A binder at this site on the HPr-rel-A system PqqD family peptide chaperone, from a Gammaproteobacteria bacterium, faces a mixed chemical problem. Nonpolar side chains form a patch with acidic residues on one flank and basic and amide residues on another. An antibody Fv has to cover the greasy surface without leaving buried polar groups unpaired.

Target sequence: MQKMWHCPSYDRFHLREWEDEFFLFDAASGDTHLLNALSMAILSLLKQRRLSVDGLIEKLPEAFGAVESPIKRDQLTGYLQQFEEMGLIVSSRSCD

Starting Fv: VH: QVQLVQSGAEVKKPGASVKVSCKAFGYTSRLSADHWVRQAPGQGLEWVGWIISLFNATRYAQKFQGRVTMTRDTSISTAYMELSRLRSDDTAVYYCARDGIYYFEGALDYWGQGTMVTVSS VL: DIQMTQSPSSVSASVGDRVTIACQASQSIEDLLNWYQQRPGKAPQLLIYKASTLQSGVPSRFSGSGSGTDFTLTINSLQPEDFATYYCQQYDSLPTTFGGGTKLEIK

Here is the predicted structure of the unmutated complex.
Amino acid sequence: MQKMWHCPSYDRFHLREWEDEFFLFDAASGDTHLLNALSMAILSLLKQRRLSVDGLIEKLPEAFGAVESPIKRDQLTGYLQQFEEMGLIVSSRSCD
Amino acid sequence: QVQLVQSGAEVKKPGASVKVSCKAFGYTSRLSADHWVRQAPGQGLEWVGWIISLFNATRYAQKFQGRVTMTRDTSISTAYMELSRLRSDDTAVYYCARDGIYYFEGALDYWGQGTMVTVSS
Amino acid sequence: DIQMTQSPSSVSASVGDRVTIACQASQSIEDLLNWYQQRPGKAPQLLIYKASTLQSGVPSRFSGSGSGTDFTLTINSLQPEDFATYYCQQYDSLPTTFGGGTKLEIK
């Protein structure tokens, strides 16, 4: 079983863009989150489908026109844990 | 809502280049991808490539690699597709299209009116 | 590249008929499939995304189903404005690819 991540109910979030930063207001909690471009790329992929850390490593290069991931596995895992604590994503377990 | 307006029709000779513009009106996001899709007369839809403005990242379908360049100018909300070394089988209507606010949503919500490019001697 | 095969290539039908259009992917694409309608001389318009979700403003007579490799677009009780060409599109992998289209003609 592997840990899968997903960004549910993304429509409840209200996005404002400012230079290279993004402000994401969560209407359900009343919280506002300050996110960078990499964070938004990760969240965008997780809105599309459920992905594991390995799945994200595989998909992120497409966003940057690169062959390799812009982020290491351990760093990505840290981002995902922070996003979950912030209420932006949820985790589940795959039967695969 | 977003409206996409493309540049006018072009007639070109084989070996020339064409640059098509696509201006966006309404809400635009640096997270959206600008897609280019073409349709030869009487034929289906063919994806040419995309550009994501936030990363200035491009991906082109293999058959166009080396002949197509996609760029954008955020100051005027305009995307461009340039196709070089034109040949007669490049004759098609070229559409720009955008996905929603986030480039991995995959659905092309907004389409330009199309730009006819005719390549003939 | 993922090949998308649509069938039939054309179909003749009457107002009020029920029509079903099939789309098959060369490998699993989960539910990452869109349907588009293109009227003559117009740009395509999104009808359905993620296999079965209707785009805002699309009449409920349209429905989509399927996952994996086999997908279906169904139009119940055809209206005059439904005579157009329909395309499926996979967005699981780049390059995103379209089916060959199904032309729906009035009988």
């Amino acid at each position: 079983m592997q840990k899968m991540w997903h960004c549910p109910s993304y429509d409840r979030f209200h996005l404002r863009e400012w230079e290279d930063e993004f402000f994401l207001f969560d209407a359900a909690s009343g919280d506002t989150h300050l996110l960078n471009a990499l964070s938004m790329a990760i969240l965008s992929l997780l809105k599309q489908r459920r992905l594991s850390v390995d799945g994200l490593i595989e998909k992120l290069p497409e966003a940057f026109g690169a062959v390799e991931s812009p982020i290491k596995r351990d760093q990505l895992t840290g981002y995902l844990q922070q996003f979950e604590e912030m209420g932006l994503i949820v985790s589940s377990r795959s039967c695969d | 809502q977003v409206q996409l307006v493309q540049s006018g029709a072009e007639v070109k000779k084989p070996g020339a280049s064409v640059k098509v513009s696509c201006k966006a009106f309404g809400y635009t996001s640096r997270l959206s991808a600008d897609h280019w899709v073409r349709q030869a007369p009487g034929q289906g839809l063919e994806w040419v490539g995309w550009i994501i403005s936030l990363f200035n990242a491009t991906r082109y379908a293999q058959k166009f690699q080396g002949r197509v360049t996609m760029t954008r100018d955020t100051s005027i909300s305009t995307a461009y597709m340039e196709l070089s070394r034109l040949r007669s089988d490049d004759t098609a209507v070229y559409y720009c299209a955008r996905d929603g606010i986030y480039y991995f949503e995959g659905a092309l919500d907004y389409w330009g009116q199309g730009t006819m490019v005719t390549v003939s001697s | 590249d993922i090949q998308m095969t649509q069938s039939p290539s054309s179909v003749s039908a009457s107002v009020g008929d029920r029509v079903t259009i099939a789309c098959q992917a060369s490998q699993s694409i989960e539910d990452l499939l869109n349907w588009y309608q293109q009227r003559p001389g117009k740009a395509p318009q999104l009808l359905i995304y993620k296999a079965s979700t209707l785009q805002s403003g699309v009449p409920s007579r349209f429905s989509g189903s399927g996952s994996g490799t086999d997908f279906t677009l169904t139009i119940n009780s055809l209206q005059p404005e439904d005579f157009a060409t329909y395309y499926c599109q996979q967005y699981d992998s780049l390059p995103t690819t379209f089916g060959g289209g199904t032309k729906l003609e009035i009988k």

All structures and outcomes here are computed predictions, and none has been confirmed by experiment. HC and LC mark the antibody's heavy and light chains, each numbered sequentially, and residues without either label belong to the target.

In the starting model, HC L31, HC L54, HC F55, HC A57 and HC F104 cover the nonpolar patch. CDR-H1 meets the acidic E17 and D20, while the light chain gathers around Q48 and R49. This Fv is the initial working design, and a variant replaces the working design only by outperforming it.

With HC T58P and HC R59Y, both in CDR-H2, the predicted interaction is undisturbed. Proline grazes G65 just as threonine does. The arginine only skirts P61, E62, G65 and A66, and the tyrosine finds no lasting partner. Elsewhere, LC L94 settles against E62 while HC F104 leaves A63, possibly an even trade. Neither mutation is kept.

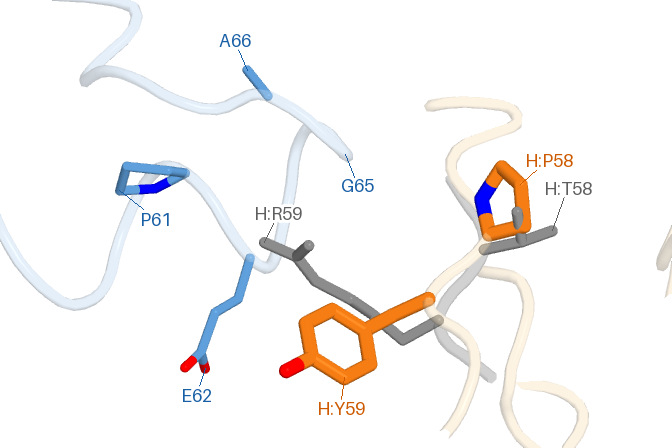
HC T58P and HC R59Y near P61, E62, G65 and A66, with old side chains gray, new ones orange and target residues blue. Throughout, dashed lines are the polar contacts of just the one model drawn; the text follows the consensus of the predictions, so the two can differ.

Combining HC S29N with LC L32S seems to hurt predicted binding badly. In the working design, the CDR-H1 serine hydrogen-bonds to E17 and the CDR-L1 leucine lies against Q48 and R49. The variant cannot be placed reliably, so its contacts are unknown. A longer side chain may misalign the hydrogen bond, and a shorter one may forfeit the packing. Both mutations are dropped.

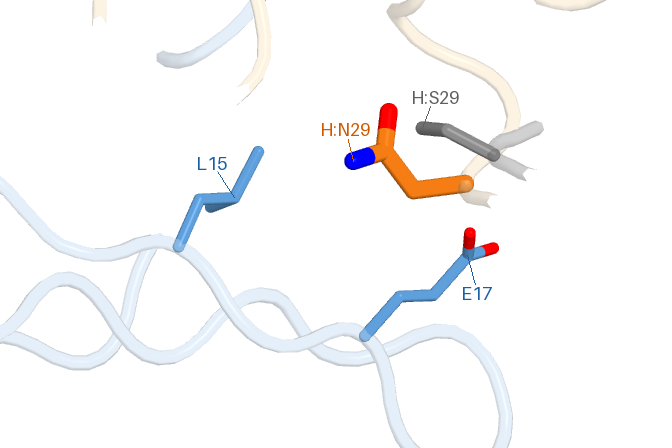
HC S29N beside target residues L15 and E17.

Predicted binding after HC Y103M and HC E105D, in CDR-H3, remains comparable. Neither tyrosine nor methionine engages the target steadily. Aspartate, one methylene shorter than glutamate, loses the salt bridge to K47 and merely brushes Q48. That bridge may be worth little, as is common when water competes for the charges. The working design stands.

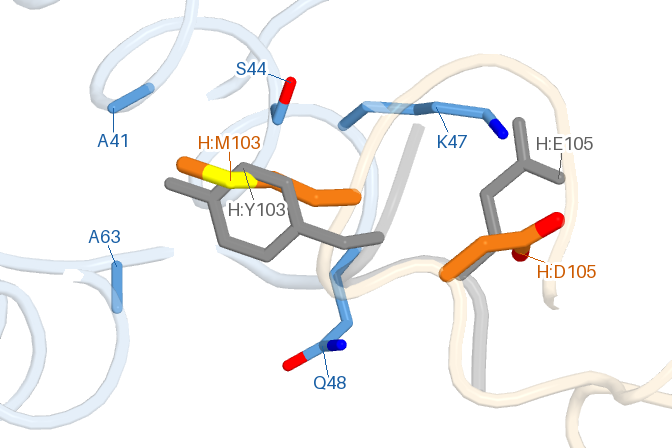
HC Y103M and HC E105D with A41, S44, K47, Q48 and A63 of the target.

HC W50Y with LC E30W is evaluated for its effect on binding, and the prediction is unfavorable. The original CDR-H2 tryptophan only grazes E62, as the CDR-L1 glutamate does R49, and the variant has no trustworthy pose. Such faint contacts do not explain the decline. The pair is discarded.

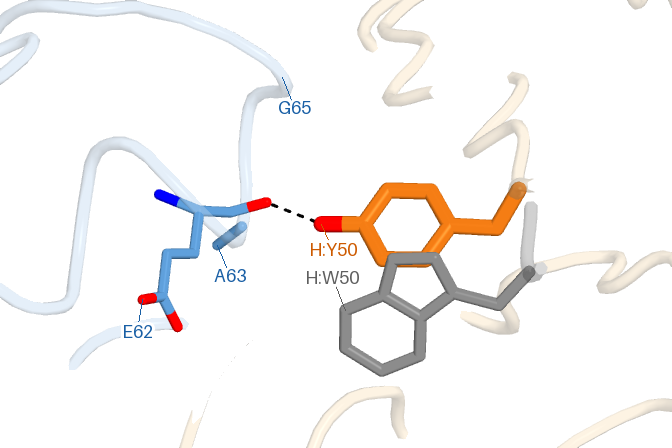
HC W50Y near target residues E62, A63 and G65.

Due to HC R30L and LC L32Q, the modelled interaction is undermined. HC R30 in CDR-H1 forms salt bridges with E17 and D20, bonds to E17 through its own backbone, and hydrogen-bonds to the backbone of E19. Leucine cannot supply that charge, while glutamine puts a polar group where LC L32 rests on Q48 and R49. Either could be responsible, since the variant's placement is uncertain, and neither is retained.

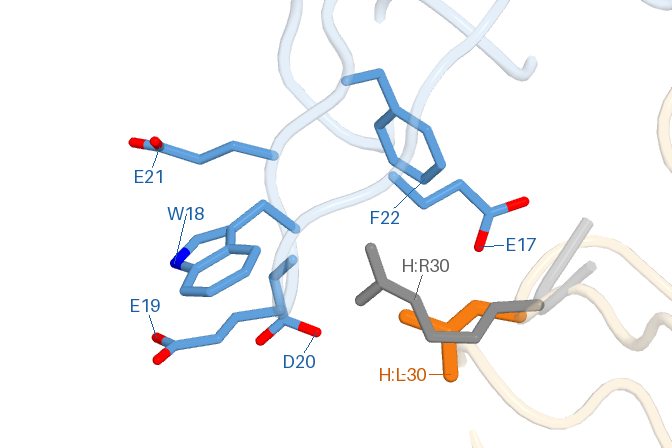
HC R30L alongside the target stretch from E17 to F22.

The change to HC S29K and HC R59K seems to hurt greatly in the prediction, and it is set aside. No dependable pose emerges. Lysine might look a good match for E17, but it is much longer than the serine that bonds there. HC R59 makes only glancing contacts and has already tolerated tyrosine, so suspicion falls on the serine's replacement, although this variant does not isolate it.

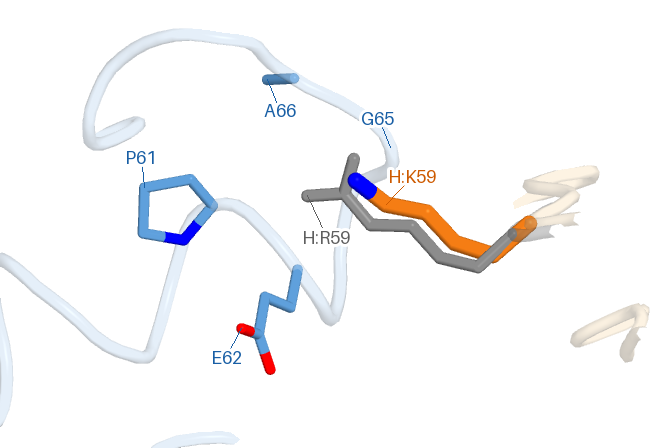
HC R59K with target residues P61, E62, G65 and A66.

Expected binding after HC L31W and HC F104R deteriorates sharply. The CDR-H1 leucine fits against F22 and M40, and the CDR-H3 phenylalanine covers S44, L45 and A63 while its backbone bonds to Q48. With no reliable model of the variant, the reasons are inferred: tryptophan may crowd its site, and arginine would bring a charge onto a largely nonpolar surface. Both original residues stay.

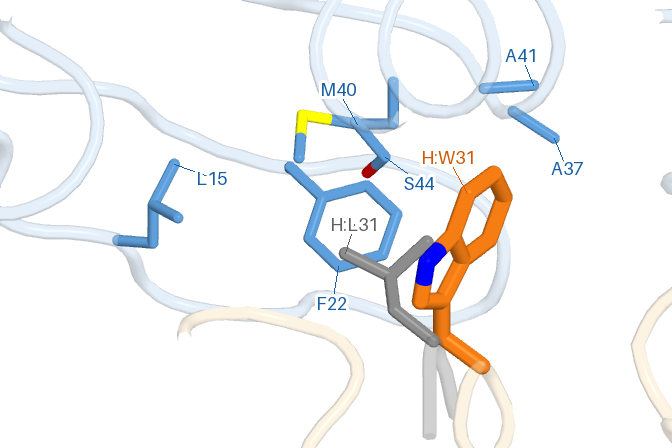
HC L31W among target residues L15, F22, A37, M40, A41 and S44.

For HC I101L with LC K50S, the computed call is unfavorable. The CDR-H3 position has no steady partner with either side chain. In CDR-L2, however, lysine reaches the backbone of Q48 with a hydrogen bond, whereas serine hardly meets that residue, and LC Y91 also loses its packing there. A looser hold on Q48 is a plausible cause, and the variant is dropped.

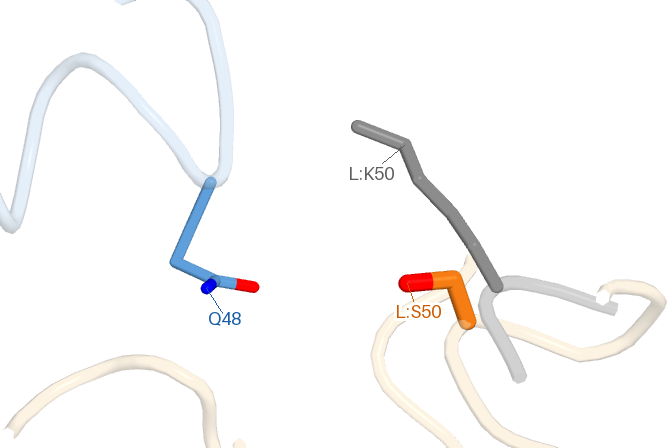
LC K50S beside target residue Q48.

With HC F104I and HC E105Q, the predicted interaction is essentially undisturbed. Isoleucine keeps the packing on S44 and the backbone bond to Q48, though it gives up L45 and A63. Glutamine loses the K47 salt bridge and only skims K47 and Q48. A smaller hydrophobe appears acceptable here, and the negative charge again looks dispensable. The starting Fv remains the working design.

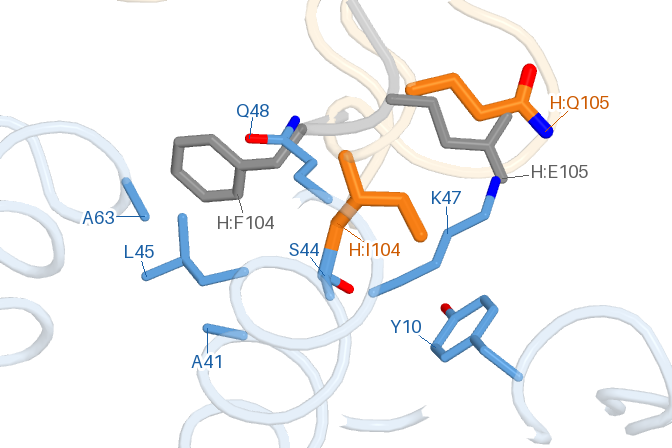
HC F104I and HC E105Q with target residues including S44, L45, K47, Q48 and A63.

Introducing HC I52N and HC E105N seems to help predicted binding. In CDR-H2, an isoleucine that hardly reaches A63 becomes an asparagine that hydrogen-bonds to its backbone. In CDR-H3, the K47 salt bridge gives way to a light touch on Q48. Pairing an amide with the target's main chain could explain the gain, but the mutations are not tested separately. Both enter the working design.

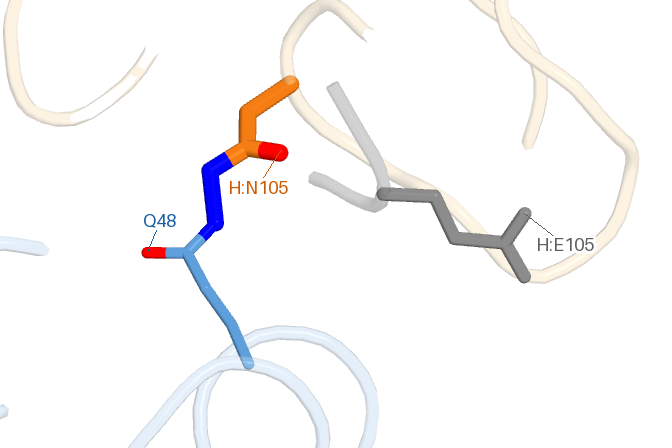
HC E105N near target residue Q48, with the old binder laid onto the new pose.

Modelled binding after HC R59W and LC Y91F remains comparable. Tryptophan leans on E62, which arginine only brushes, but HC Y102 loses its packing against Y10. In CDR-L3, phenylalanine lies on Q48 as tyrosine does, suggesting that the ring suffices for this contact. The gain and loss may offset each other, and neither mutation is carried forward.

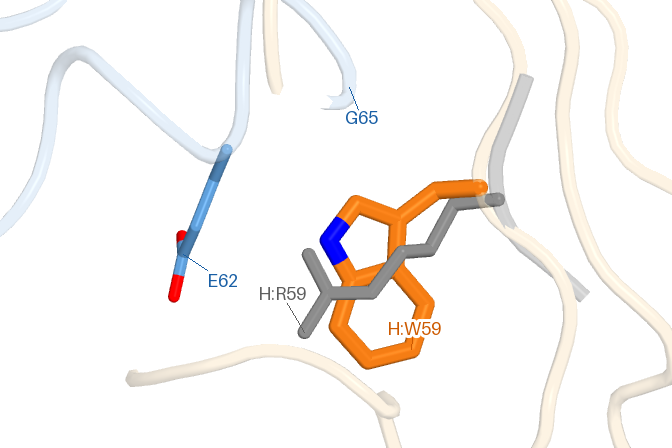
HC R59W with target residues E62 and G65.

HC D99N and HC A107P are evaluated together, and the prediction is favorable. These positions lie toward opposite ends of CDR-H3 and have no steady target contact before or after. LC D92 even loses its backbone hydrogen bond to R49, so the contacts do not explain the result. Removing a charge and restricting the backbone with proline might favor a useful loop shape. Both mutations join the working design.

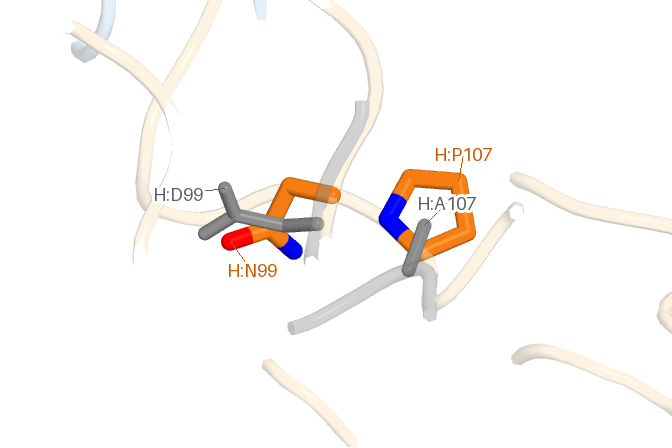
HC D99N and HC A107P, with no target residue close enough to be drawn.

Under HC T58Q and HC F104W, the computed interaction is little changed. Glutamine, like threonine, only skims G65. Tryptophan covers A41, S44, L45 and A63, as phenylalanine now does, and adds a hydrogen bond to S44. A new bond need not bring a net gain, because its partners must first give up water. The working design stays as it is.

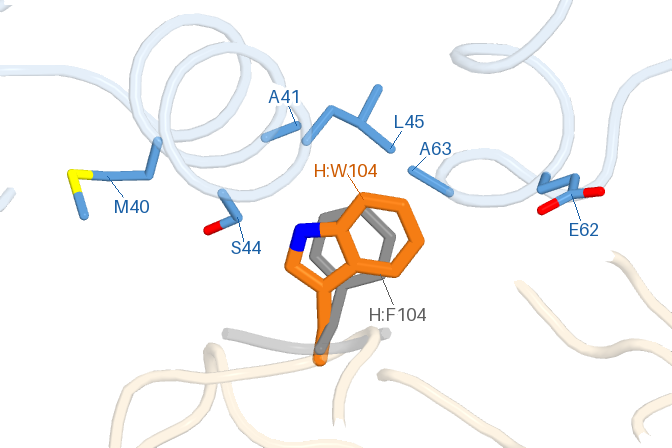
HC F104W among target residues M40, A41, S44, L45, E62 and A63.

Pairing HC R30G with HC A57D seems to hurt predicted binding severely, and the variant cannot be positioned with confidence. Glycine has no side chain to continue the arginine's salt bridges with E17 and D20. In CDR-H2, aspartate would set a charge where alanine rests against the ring of F64. Either mismatch could account for the decline, and both mutations are left behind.

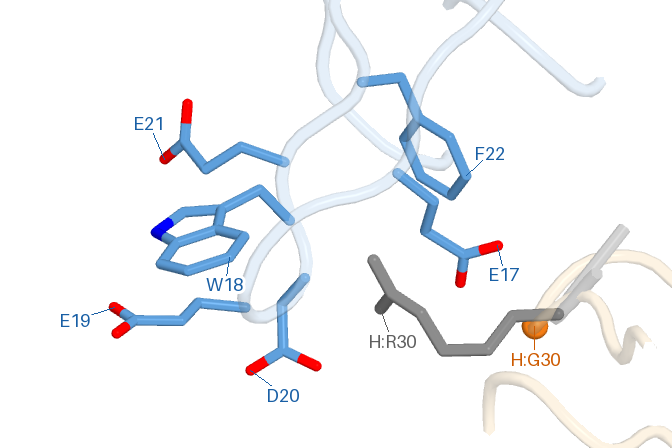
HC R30G beside target residues E17, W18, E19, D20, E21 and F22.

Expected binding after HC I101N and LC T53N improves. Neither asparagine, in CDR-H3 or CDR-L2, holds the target steadily, and the isoleucine's faint contact with L15 disappears. The neighboring HC Y102, however, trades packing on Y10 for packing on F22 and a hydrogen bond to the backbone of L15, while LC Y91 regains its packing on Q48. The benefit is probably indirect, arising from how nearby residues sit. Both mutations are kept.

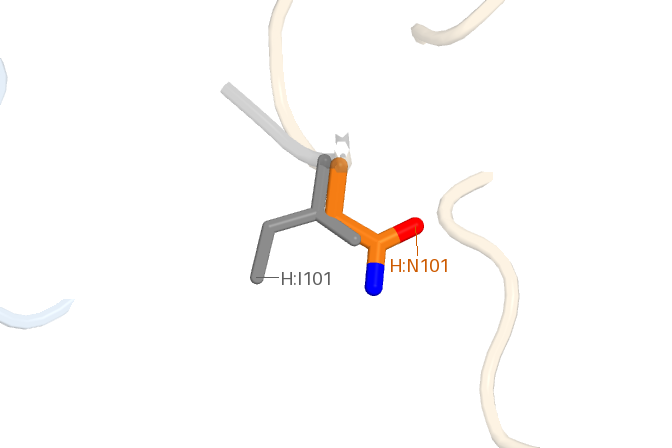
HC I101N, with no target residue near enough to appear.

This variant is the best design overall, carrying HC I52N, HC D99N, HC I101N, HC E105N, HC A107P and LC T53N. It is predicted to be far better than the starting Fv, and its interface is modelled with confidence.

Final Fv: VH: QVQLVQSGAEVKKPGASVKVSCKAFGYTSRLSADHWVRQAPGQGLEWVGWINSLFNATRYAQKFQGRVTMTRDTSISTAYMELSRLRSDDTAVYYCARNGNYYFNGPLDYWGQGTMVTVSS VL: DIQMTQSPSSVSASVGDRVTIACQASQSIEDLLNWYQQRPGKAPQLLIYKASNLQSGVPSRFSGSGSGTDFTLTINSLQPEDFATYYCQQYDSLPTTFGGGTKLEIK

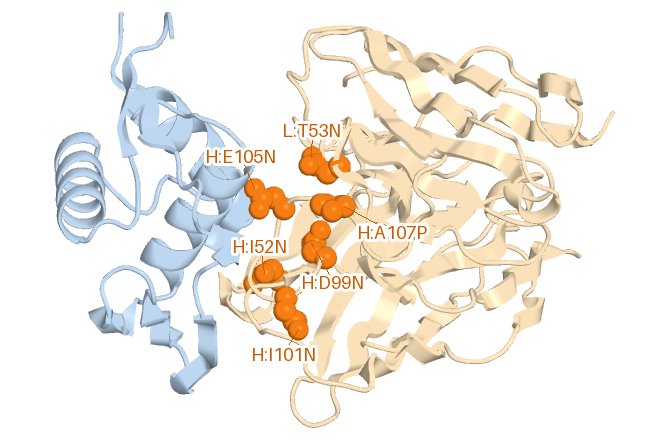
The whole final complex, with the target pale blue, the Fv pale orange and side chains that differ from the start as orange spheres.

Against this target, the predictions favor a nonpolar center: HC L31 on F22 and M40, HC L54 on F22 and A37, HC F55 and HC A57 around F64, and HC F104 across A41, S44, L45 and A63. The last position accepts isoleucine or tryptophan too. Nearby, HC Y102 both packs and hydrogen-bonds around L15.

On the flanks, they favor a small hydrogen-bond donor at HC S29 for E17 and a positive charge at HC R30 for D20. Q48 is held by the long reach of LC K50, the nonpolar LC L32 and an aromatic ring at LC Y91, while the acidic LC E30 and LC D92 meet R49. A salt bridge to K47 appears unnecessary, and the neutral HC N105 ends up bonding to S44 and Q48 instead.

The predictions disfavor variants that put charge on the nonpolar patch, enlarge HC L31, replace HC S29 or HC R30, or loosen the hold on Q48, although paired mutations leave each individual cost uncertain. They favor keeping those anchors and trying small neutral amides around them, even at positions that make no steady contact with the target.